Scientist: The target is L-fucose mutarotase from Pseudomonadota, with this sequence: MLKGIDPLLTPELLMHLSAMGHGEWVAVVDANFTADYLSQGKPVVRLPGHSLERVCKAVLSVFPLAADVAQPVAFMRVCNSPEGHATEAQQAVIDLAVAEGLHPSHVESVERFAFYDKIKSASLLVQTGEGTAYGNAMFCKGVILF

The starting minibinder is: SNLDENSTVEELEAGIAERKQIIRDYRRALRKDKSLSRQARAVIRVRIRVLRRQIREVRRLLRAARAAQ

This is the structural model for those sequences.
Amino acid sequence: MLKGIDPLLTPELLMHLSAMGHGEWVAVVDANFTADYLSQGKPVVRLPGHSLERVCKAVLSVFPLAADVAQPVAFMRVCNSPEGHATEAQQAVIDLAVAEGLHPSHVESVERFAFYDKIKSASLLVQTGEGTAYGNAMFCKGVILF
Amino acid sequence: SNLDENSTVEELEAGIAERKQIIRDYRRALRKDKSLSRQARAVIRVRIRVLRRQIREVRRLLRAARAAQ
């Protein structure tokens, strides 16, 4: 454990998050997600027993969101849901992003199949123990501004 | 959604108004939210600058669209 670092950020997770470049995406996905298939050989870090919200909180504690990307946070839209719908787990992620200073309109609700396509370009997948459906989010890495 | 030469006057006007509202919301956050980190504040300032640049571009499209009416 490190001073000032969320204990959920293991050495493996920190290594992958630190190695990511500006404009690269990390995907944080639910327990049932087919992560090995959709990673296309890219790293998959597993954190069973932790919710989407808990893992996203840990990631965002060290991971800067891109300032030059219109929607640096994305989640998987529930199929056939009305515009603006978010599950309880997804709303918790939106709230974390807003706490980081992001305007809510800069969080994207991505159609399910488009989300699968987006996740194939991710540099890192983090599989959680999230049990609710559609418990998947993505974050675009920015730069640290001093 | 993306605004371009095919966008209507109404869409372009709405796009400007939306971006101005987002800038107002960000400025309010900088003034009122004392929990924001130094990094979050710096990111917000960059986002405001990007939004202002986008408004200038949309204004050019709007002038062209109005001239074509």
């Amino acid at each position: 454990m490190l001073k000032g670092i969320d204990p959920l950020l293991t050495p493996e997770l920190l290594m992958h998050l630190s190695a990511m470049g500006h404009g690269e995406w990390v995907a944080v996905v639910d327990a049932n997600f087919t992560a090995d298939y959709l990673s296309q050989g890219k790293p998959v870090v597993r954190l069973p027993g932790h919710s989407l919200e808990r893992v996203c909180k840990a990631v965002l504690s060290v991971f800067p969101l891109a300032a030059d990307v219109a929607q640096p946070v994305a989640f998987m839209r529930v199929c056939n849901s009305p515009e603006g719908h978010a599950t309880e787990a997804q709303q918790a992620v939106i709230d974390l992003a807003v706490a980081e200073g992001l305007h809510p309109s800069h969080v994207e609700s991505v159609e399910r199949f488009a989300f699968y396509d987006k996740i194939k370009s991710a540099s890192l997948l983090v599989q959680t123990g999230e049990g609710t459906a559609y418990g998947n989010a993505m974050f675009c890495k920015g730069v640290i501004l001093f | 959604s993306n605004l371009d030469e095919n966008s209507t006057v109404e869409e372009l006007e709405a796009g400007i108004a939306e971006r101005k509202q987002i800038i107002r919301d960000y400025r309010r956050a900088l003034r009122k939210d004392k929990s924001l980190s130094r990094q979050a504040r710096a990111v917000i300032r960059v986002r405001i600058r990007v939004l202002r640049r986008q408004i200038r571009e949309v204004r050019r499209l709007l002038r062209a669209a109005r001239a074509a009416q």

All structures here are models, and the effects on binding are computed estimates that no experiment has checked.

What does the binder replacement D33N do?

Colleague: It is predicted to be beneficial. Position 33 lies in a binder loop, and neither aspartate nor asparagine keeps a steady contact with the target. The replacement removes a negative charge, but the contacts don't explain the gain. N33 is carried forward.

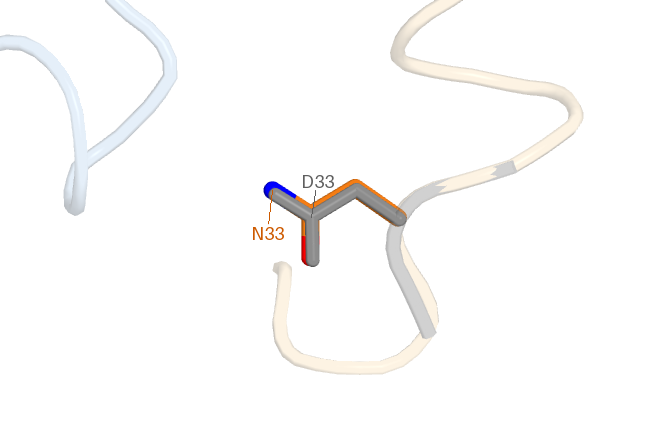
D33N is shown with no target residue near enough to draw; close-ups use gray for old side chains, orange for new ones and blue for the target. These views use one predicted model apiece and draw its polar contacts as dashes; the text follows the consensus of the predictions, so the two can differ.

Scientist: What about R47Q, in the binder's second helix?

Colleague: Predicted binding is much weaker. R47 hydrogen-bonds to the target's H106 and to the backbone of A66, V69 and A70, while lying against A67, P72, L102 and H106. With glutamine, no reliable binding arrangement emerges. In this setting, the shorter, neutral side chain may be unable to replace those links.

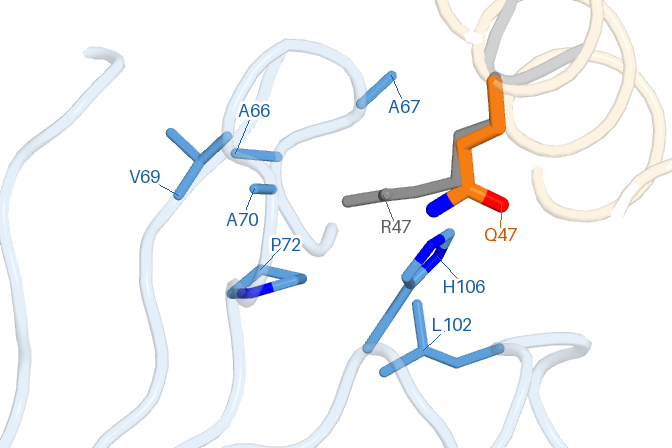
R47Q is overlaid on the earlier pose, near target residues including A66, V69, A70 and H106.

Scientist: And R47Q together with A42Y?

Colleague: The predicted effect is negative, though milder than for R47Q alone. On the second helix, A42 touches the target's L145, and tyrosine reaches V143 as well. Q47 hydrogen-bonds to H106 and the backbone of A67 and V69, but lacks arginine's packing against A67, P72 and L102. The binder's Q39 also stops packing against I144 and L145. Those losses may outweigh the ring's added contact.

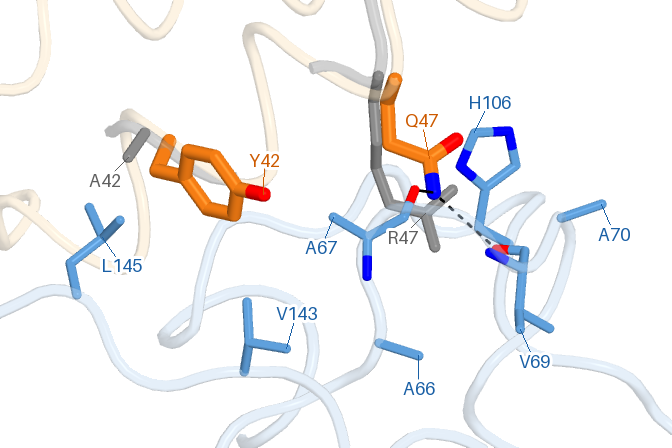
R47Q and A42Y appear with target residues including A67, V69, H106, V143 and L145.

Scientist: Suppose R47Q is paired with Q39E instead.

Colleague: That variant is predicted to be strongly deleterious. Q39, on the second helix, normally hydrogen-bonds to the backbone of the target's V143 and L145, but now the complex can't be modeled with confidence. Glutamate lacks the amide's hydrogen-bond donor, although R47Q alone does similar damage, so Q39E's share is unknown.

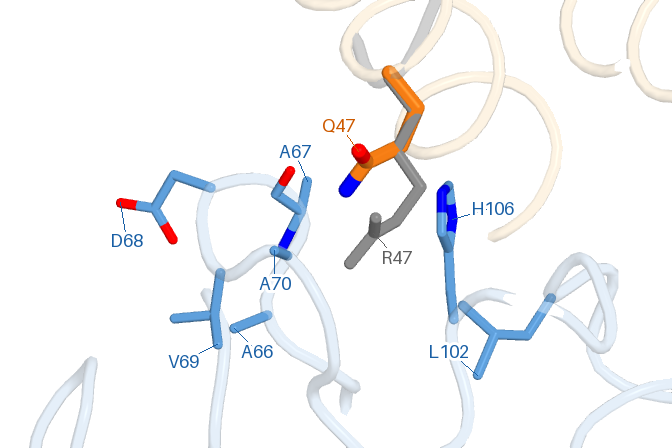
R47Q from this variant is superimposed on the earlier pose, near the target's A66, A67, V69 and H106.

Scientist: How does A42Y fare by itself?

Colleague: Predicted binding falls sharply. Alanine sits against the target's L145, whereas the tyrosine variant has no dependable placement. The large ring may be hard to accommodate with the rest of the interface unchanged. The best design so far still carries only D33N.

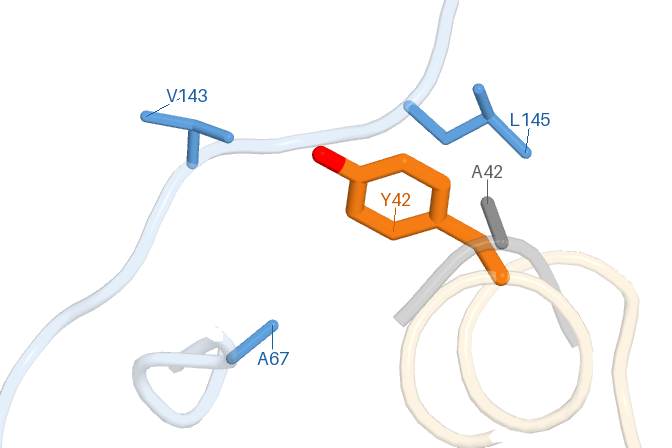
A42Y is shown beside the target's A67, V143 and L145.

Scientist: What happens with Y26L and A42Y together?

Colleague: Predicted binding is stronger. Y26, on the first helix, packs against the target's L102, H103 and H106, and hydrogen-bonds to H106 and the H103 backbone. Leucine keeps only the packing on H103, while Y42 rests on L145 as alanine did. The binder's A40 now meets E100, and its V43 meets G101, although Q39 stops packing on L145 and R47 loses its hydrogen bond to H106.

Since A42Y alone is deleterious in the predictions, Y26L makes the difference when Y42 is present, perhaps by letting the helices settle differently. Its effect without Y42 is unknown. Both replacements are kept.

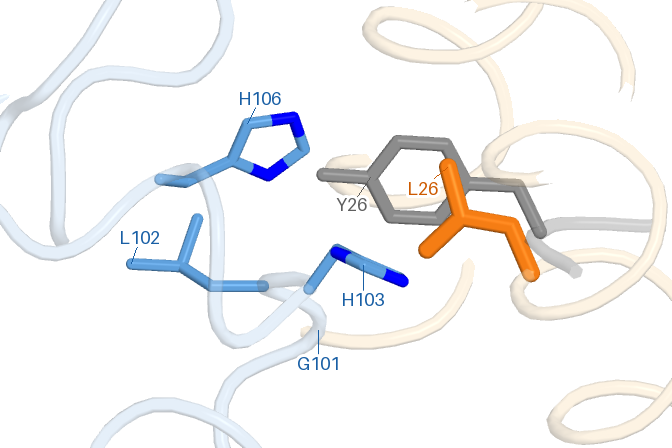
Y26L is shown with the target's G101, L102, H103 and H106.

Scientist: What does A40K do?

Colleague: It has a large negative predicted effect. Like alanine, lysine at this second-helix position touches the target's E100, and it adds a hydrogen bond to the A99 backbone. However, the binder's V43 loses contact with G101. A positive charge near a glutamate looks attractive, but the longer side chain may disturb a close fit.

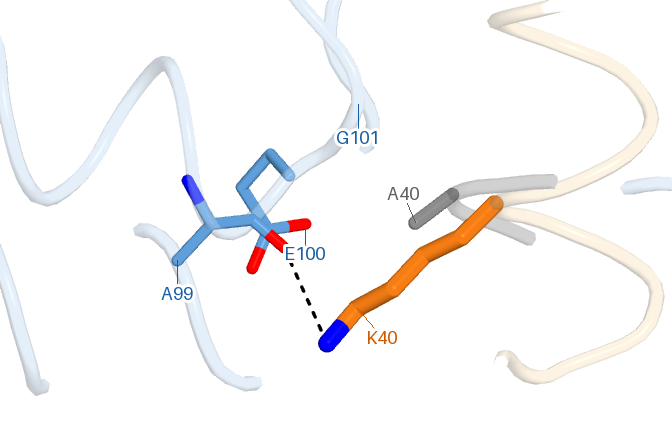
A40K is shown next to the target's A99, E100 and G101.

Scientist: And R47Q, now that L26 and Y42 are in place?

Colleague: Here it is predicted to be beneficial. Glutamine gives up arginine's backbone bonds to the target's A66, V69 and A70 and its packing on A67 and P72. It hydrogen-bonds instead to H106 and the backbone of G101 and H103, while still lying against L102 and H106. The binder's Y42 also gains contact with V143, and its V46 with D68.

This design differs from the earlier A42Y and R47Q variant only by Y26L. Y26 had bonded to H106 and the H103 backbone, so removing it plausibly frees that site for glutamine's amide. Q47 joins the best design so far.

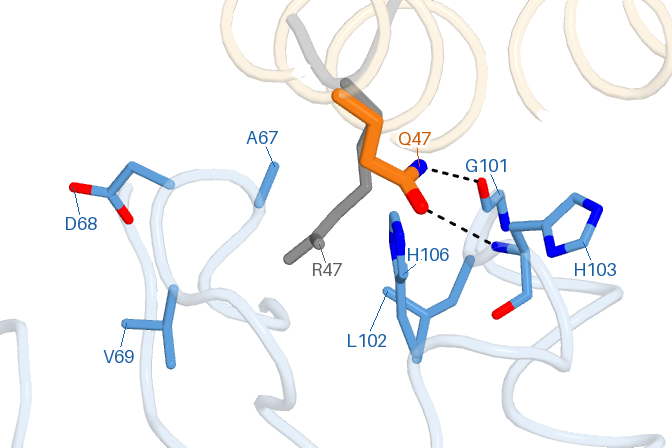
R47Q appears among target residues including A67, G101, L102, H103 and H106.

Scientist: What about L26F with V43L?

Colleague: The pair is predicted to be highly deleterious. L26 leans on the target's H103, and V43, on the second helix, fits against A67 and G101. With both enlarged, the model finds no convincing complex. Crowding is plausible, but it can't be assigned to either replacement.

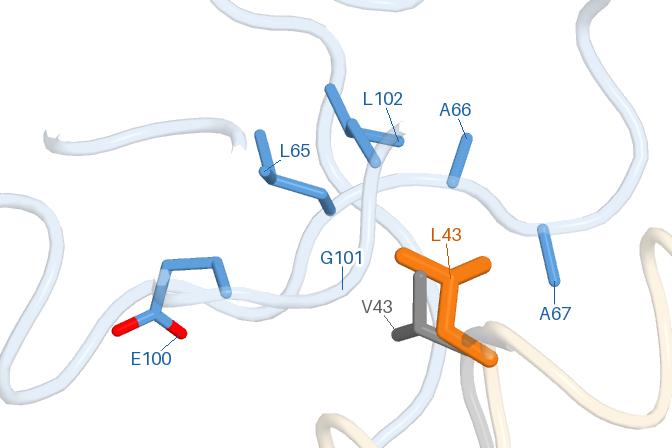
V43L is shown near target residues including A67, E100, G101 and L102.

Scientist: Does R53K change anything?

Colleague: It is predicted to be neutral. Neither side chain at this second-helix position holds a lasting contact with the target, and the positive charge is preserved. The binder's Q39 picks up packing on I144 without an evident benefit, so R53 stays.

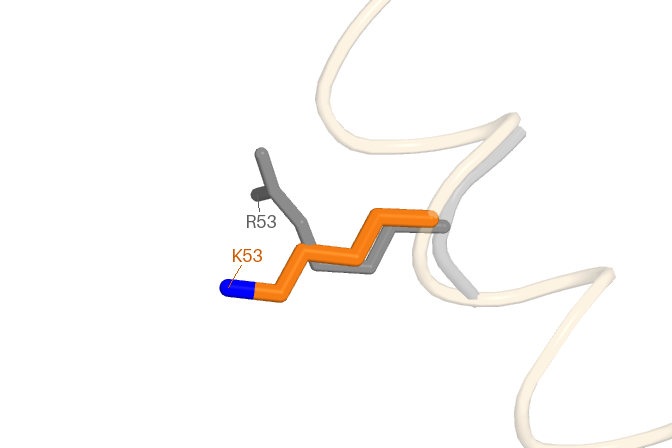
R53K is shown with no target residue close enough to include.

Scientist: How about I22F, on the first helix?

Colleague: Predicted binding is far weaker. I22 packs against the target's H103, and the phenylalanine variant can't be placed reliably. An aromatic ring can stack with histidine, but this spot may need isoleucine's more compact shape.

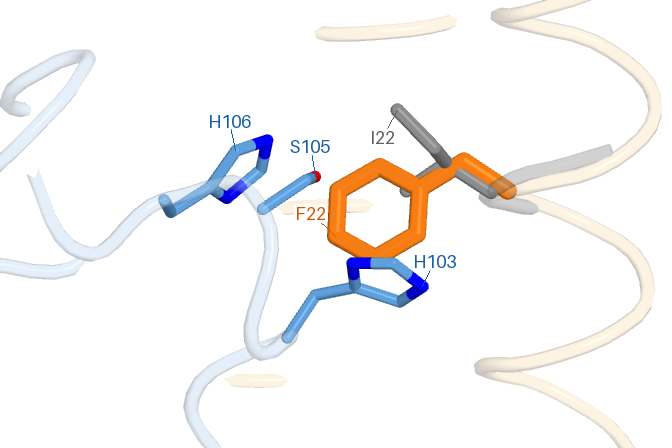
I22F is overlaid on the earlier pose, beside the target's H103, S105 and H106.

Scientist: And L26A?

Colleague: The predicted effect is strongly negative. Alanine removes most of the side chain that lies against the target's H103, and no trustworthy arrangement remains. Position 26 seems to need enough nonpolar bulk to support that histidine, even though it can do without tyrosine.

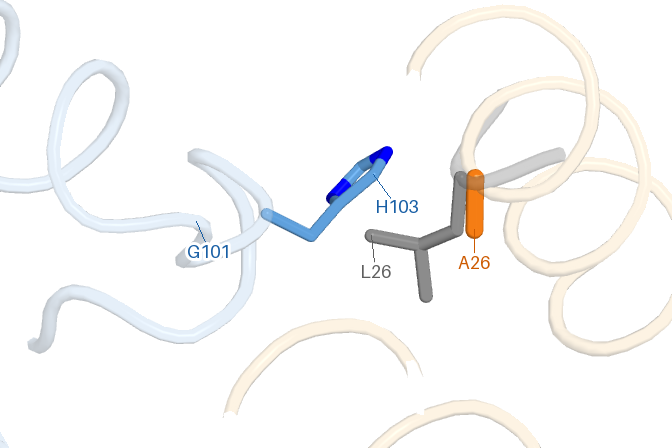
L26A is superimposed on the earlier pose, with the target's G101 and H103.

Scientist: What does V58I do?

Colleague: Predicted binding is essentially unchanged. This conservative replacement lies farther along the second helix, where neither residue steadily touches the target. V58 is retained.

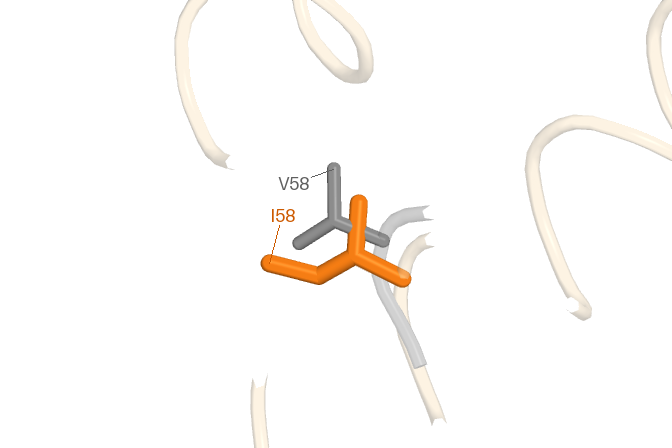
V58I is shown without any target residue in drawing range.

Scientist: What about I22R?

Colleague: It is predicted to weaken binding greatly. A long, charged side chain replaces the isoleucine against the target's H103, and the binder's position becomes uncertain. Together with I22F, this suggests a preference for a compact aliphatic residue.

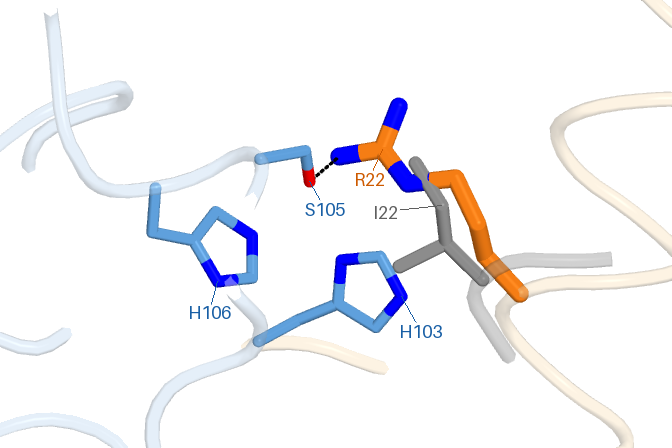
I22R is shown near the target's H103, S105 and H106.

Scientist: And Q39R?

Colleague: That is strongly deleterious in the predictions. Q39 hydrogen-bonds to the backbone of V143 and L145, near the end of the target chain, and with arginine no credible complex appears. Arginine can donate hydrogen bonds too, but its length and geometry may not suit those backbone groups.

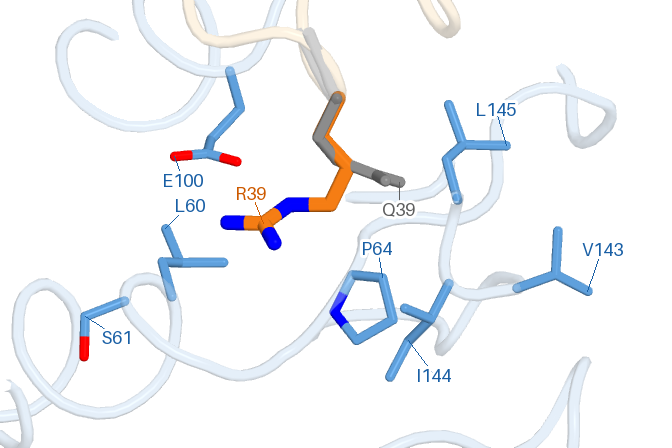
Q39R appears with target residues including P64, V143, I144 and L145.

Scientist: How does V43D fare?

Colleague: Predicted binding is much weaker. Aspartate still touches the target's A67 but loses G101. The binder's A40 also parts from E100, Y42 from V143, and Q47 from L102. New packing of Q39 on I144 and L145, and of Q47 on A67, doesn't appear to compensate. Placing a charge in valine's close, nonpolar contact is probably costly.

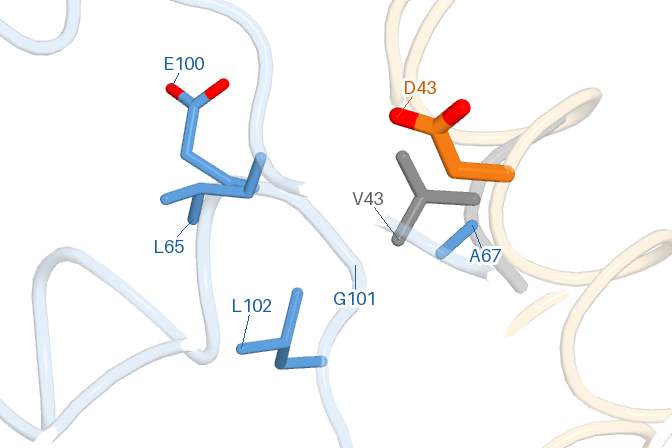
V43D is shown among the target's L65, A67, E100, G101 and L102.

Scientist: What happens with D25N and L26W?

Colleague: The predicted effect is large and negative. On the first helix, D25 hydrogen-bonds to the target's H103, and both D25 and L26 pack against it. In the variant, the binder adopts a different pose. N25 touches G49 and H50, while W26 lies against L8, T10 and H50. Both hydrogen-bond to H50, and W26 also bonds to the P48 backbone. Lost charge or added bulk could have disrupted the H103 site, but the pair doesn't separate them.

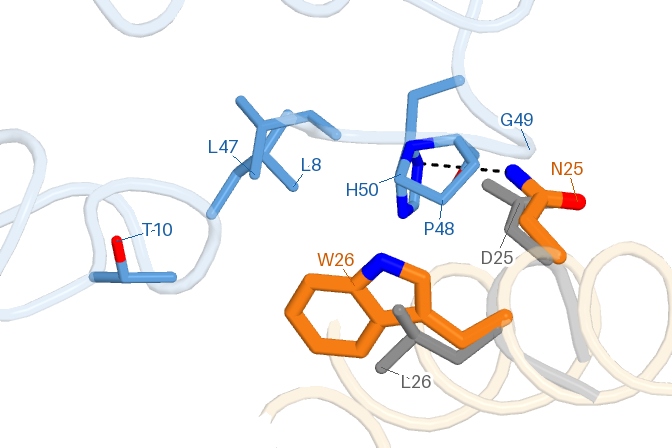
D25N and L26W are shown with the old binder laid onto the new pose, near the target's L8, T10, P48, G49 and H50.

Scientist: Which design comes out best overall?

Colleague: The one carrying Y26L, D33N, A42Y and R47Q. Its predicted binding is much stronger than the starting design's, and its interface is modeled with confidence. Its sequence is: SNLDENSTVEELEAGIAERKQIIRDLRRALRKNKSLSRQARYVIRVQIRVLRRQIREVRRLLRAARAAQ

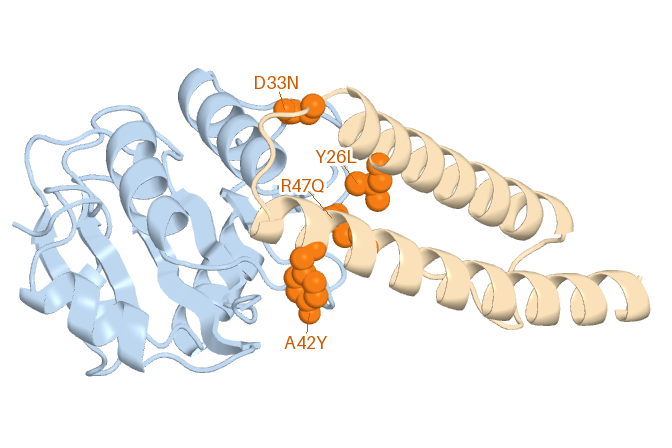
The whole final complex shows the target in pale blue, the binder in pale orange and the changed side chains as orange spheres.

Scientist: So what does this target want from a binder?

Colleague: The predictions favor a first helix that surrounds the target's H103, with compact aliphatic residues at binder positions 22 and 26 and a hydrogen-bonding aspartate at 25. On the second helix, they favor glutamine at 39 for the backbone of V143 and L145, and a small alanine at 40 against E100. Nonpolar V43, I44 and V46 cover the target's A67, D68 and G101. Tyrosine at 42 lies on V143 and L145, and glutamine at 47 bonds to H106 and the nearby backbone, but these two are favored only in the company of L26. Asparagine is preferred at 33 for unexplained reasons.

The predictions argue against phenylalanine or arginine at 22, alanine at 26, arginine at 39, lysine at 40 and aspartate at 43. Larger aromatics at 26 are also suspect, though they appear only alongside other replacements. Above all, positions 26, 42 and 47 are best chosen together, because a replacement's predicted effect can reverse when the others change.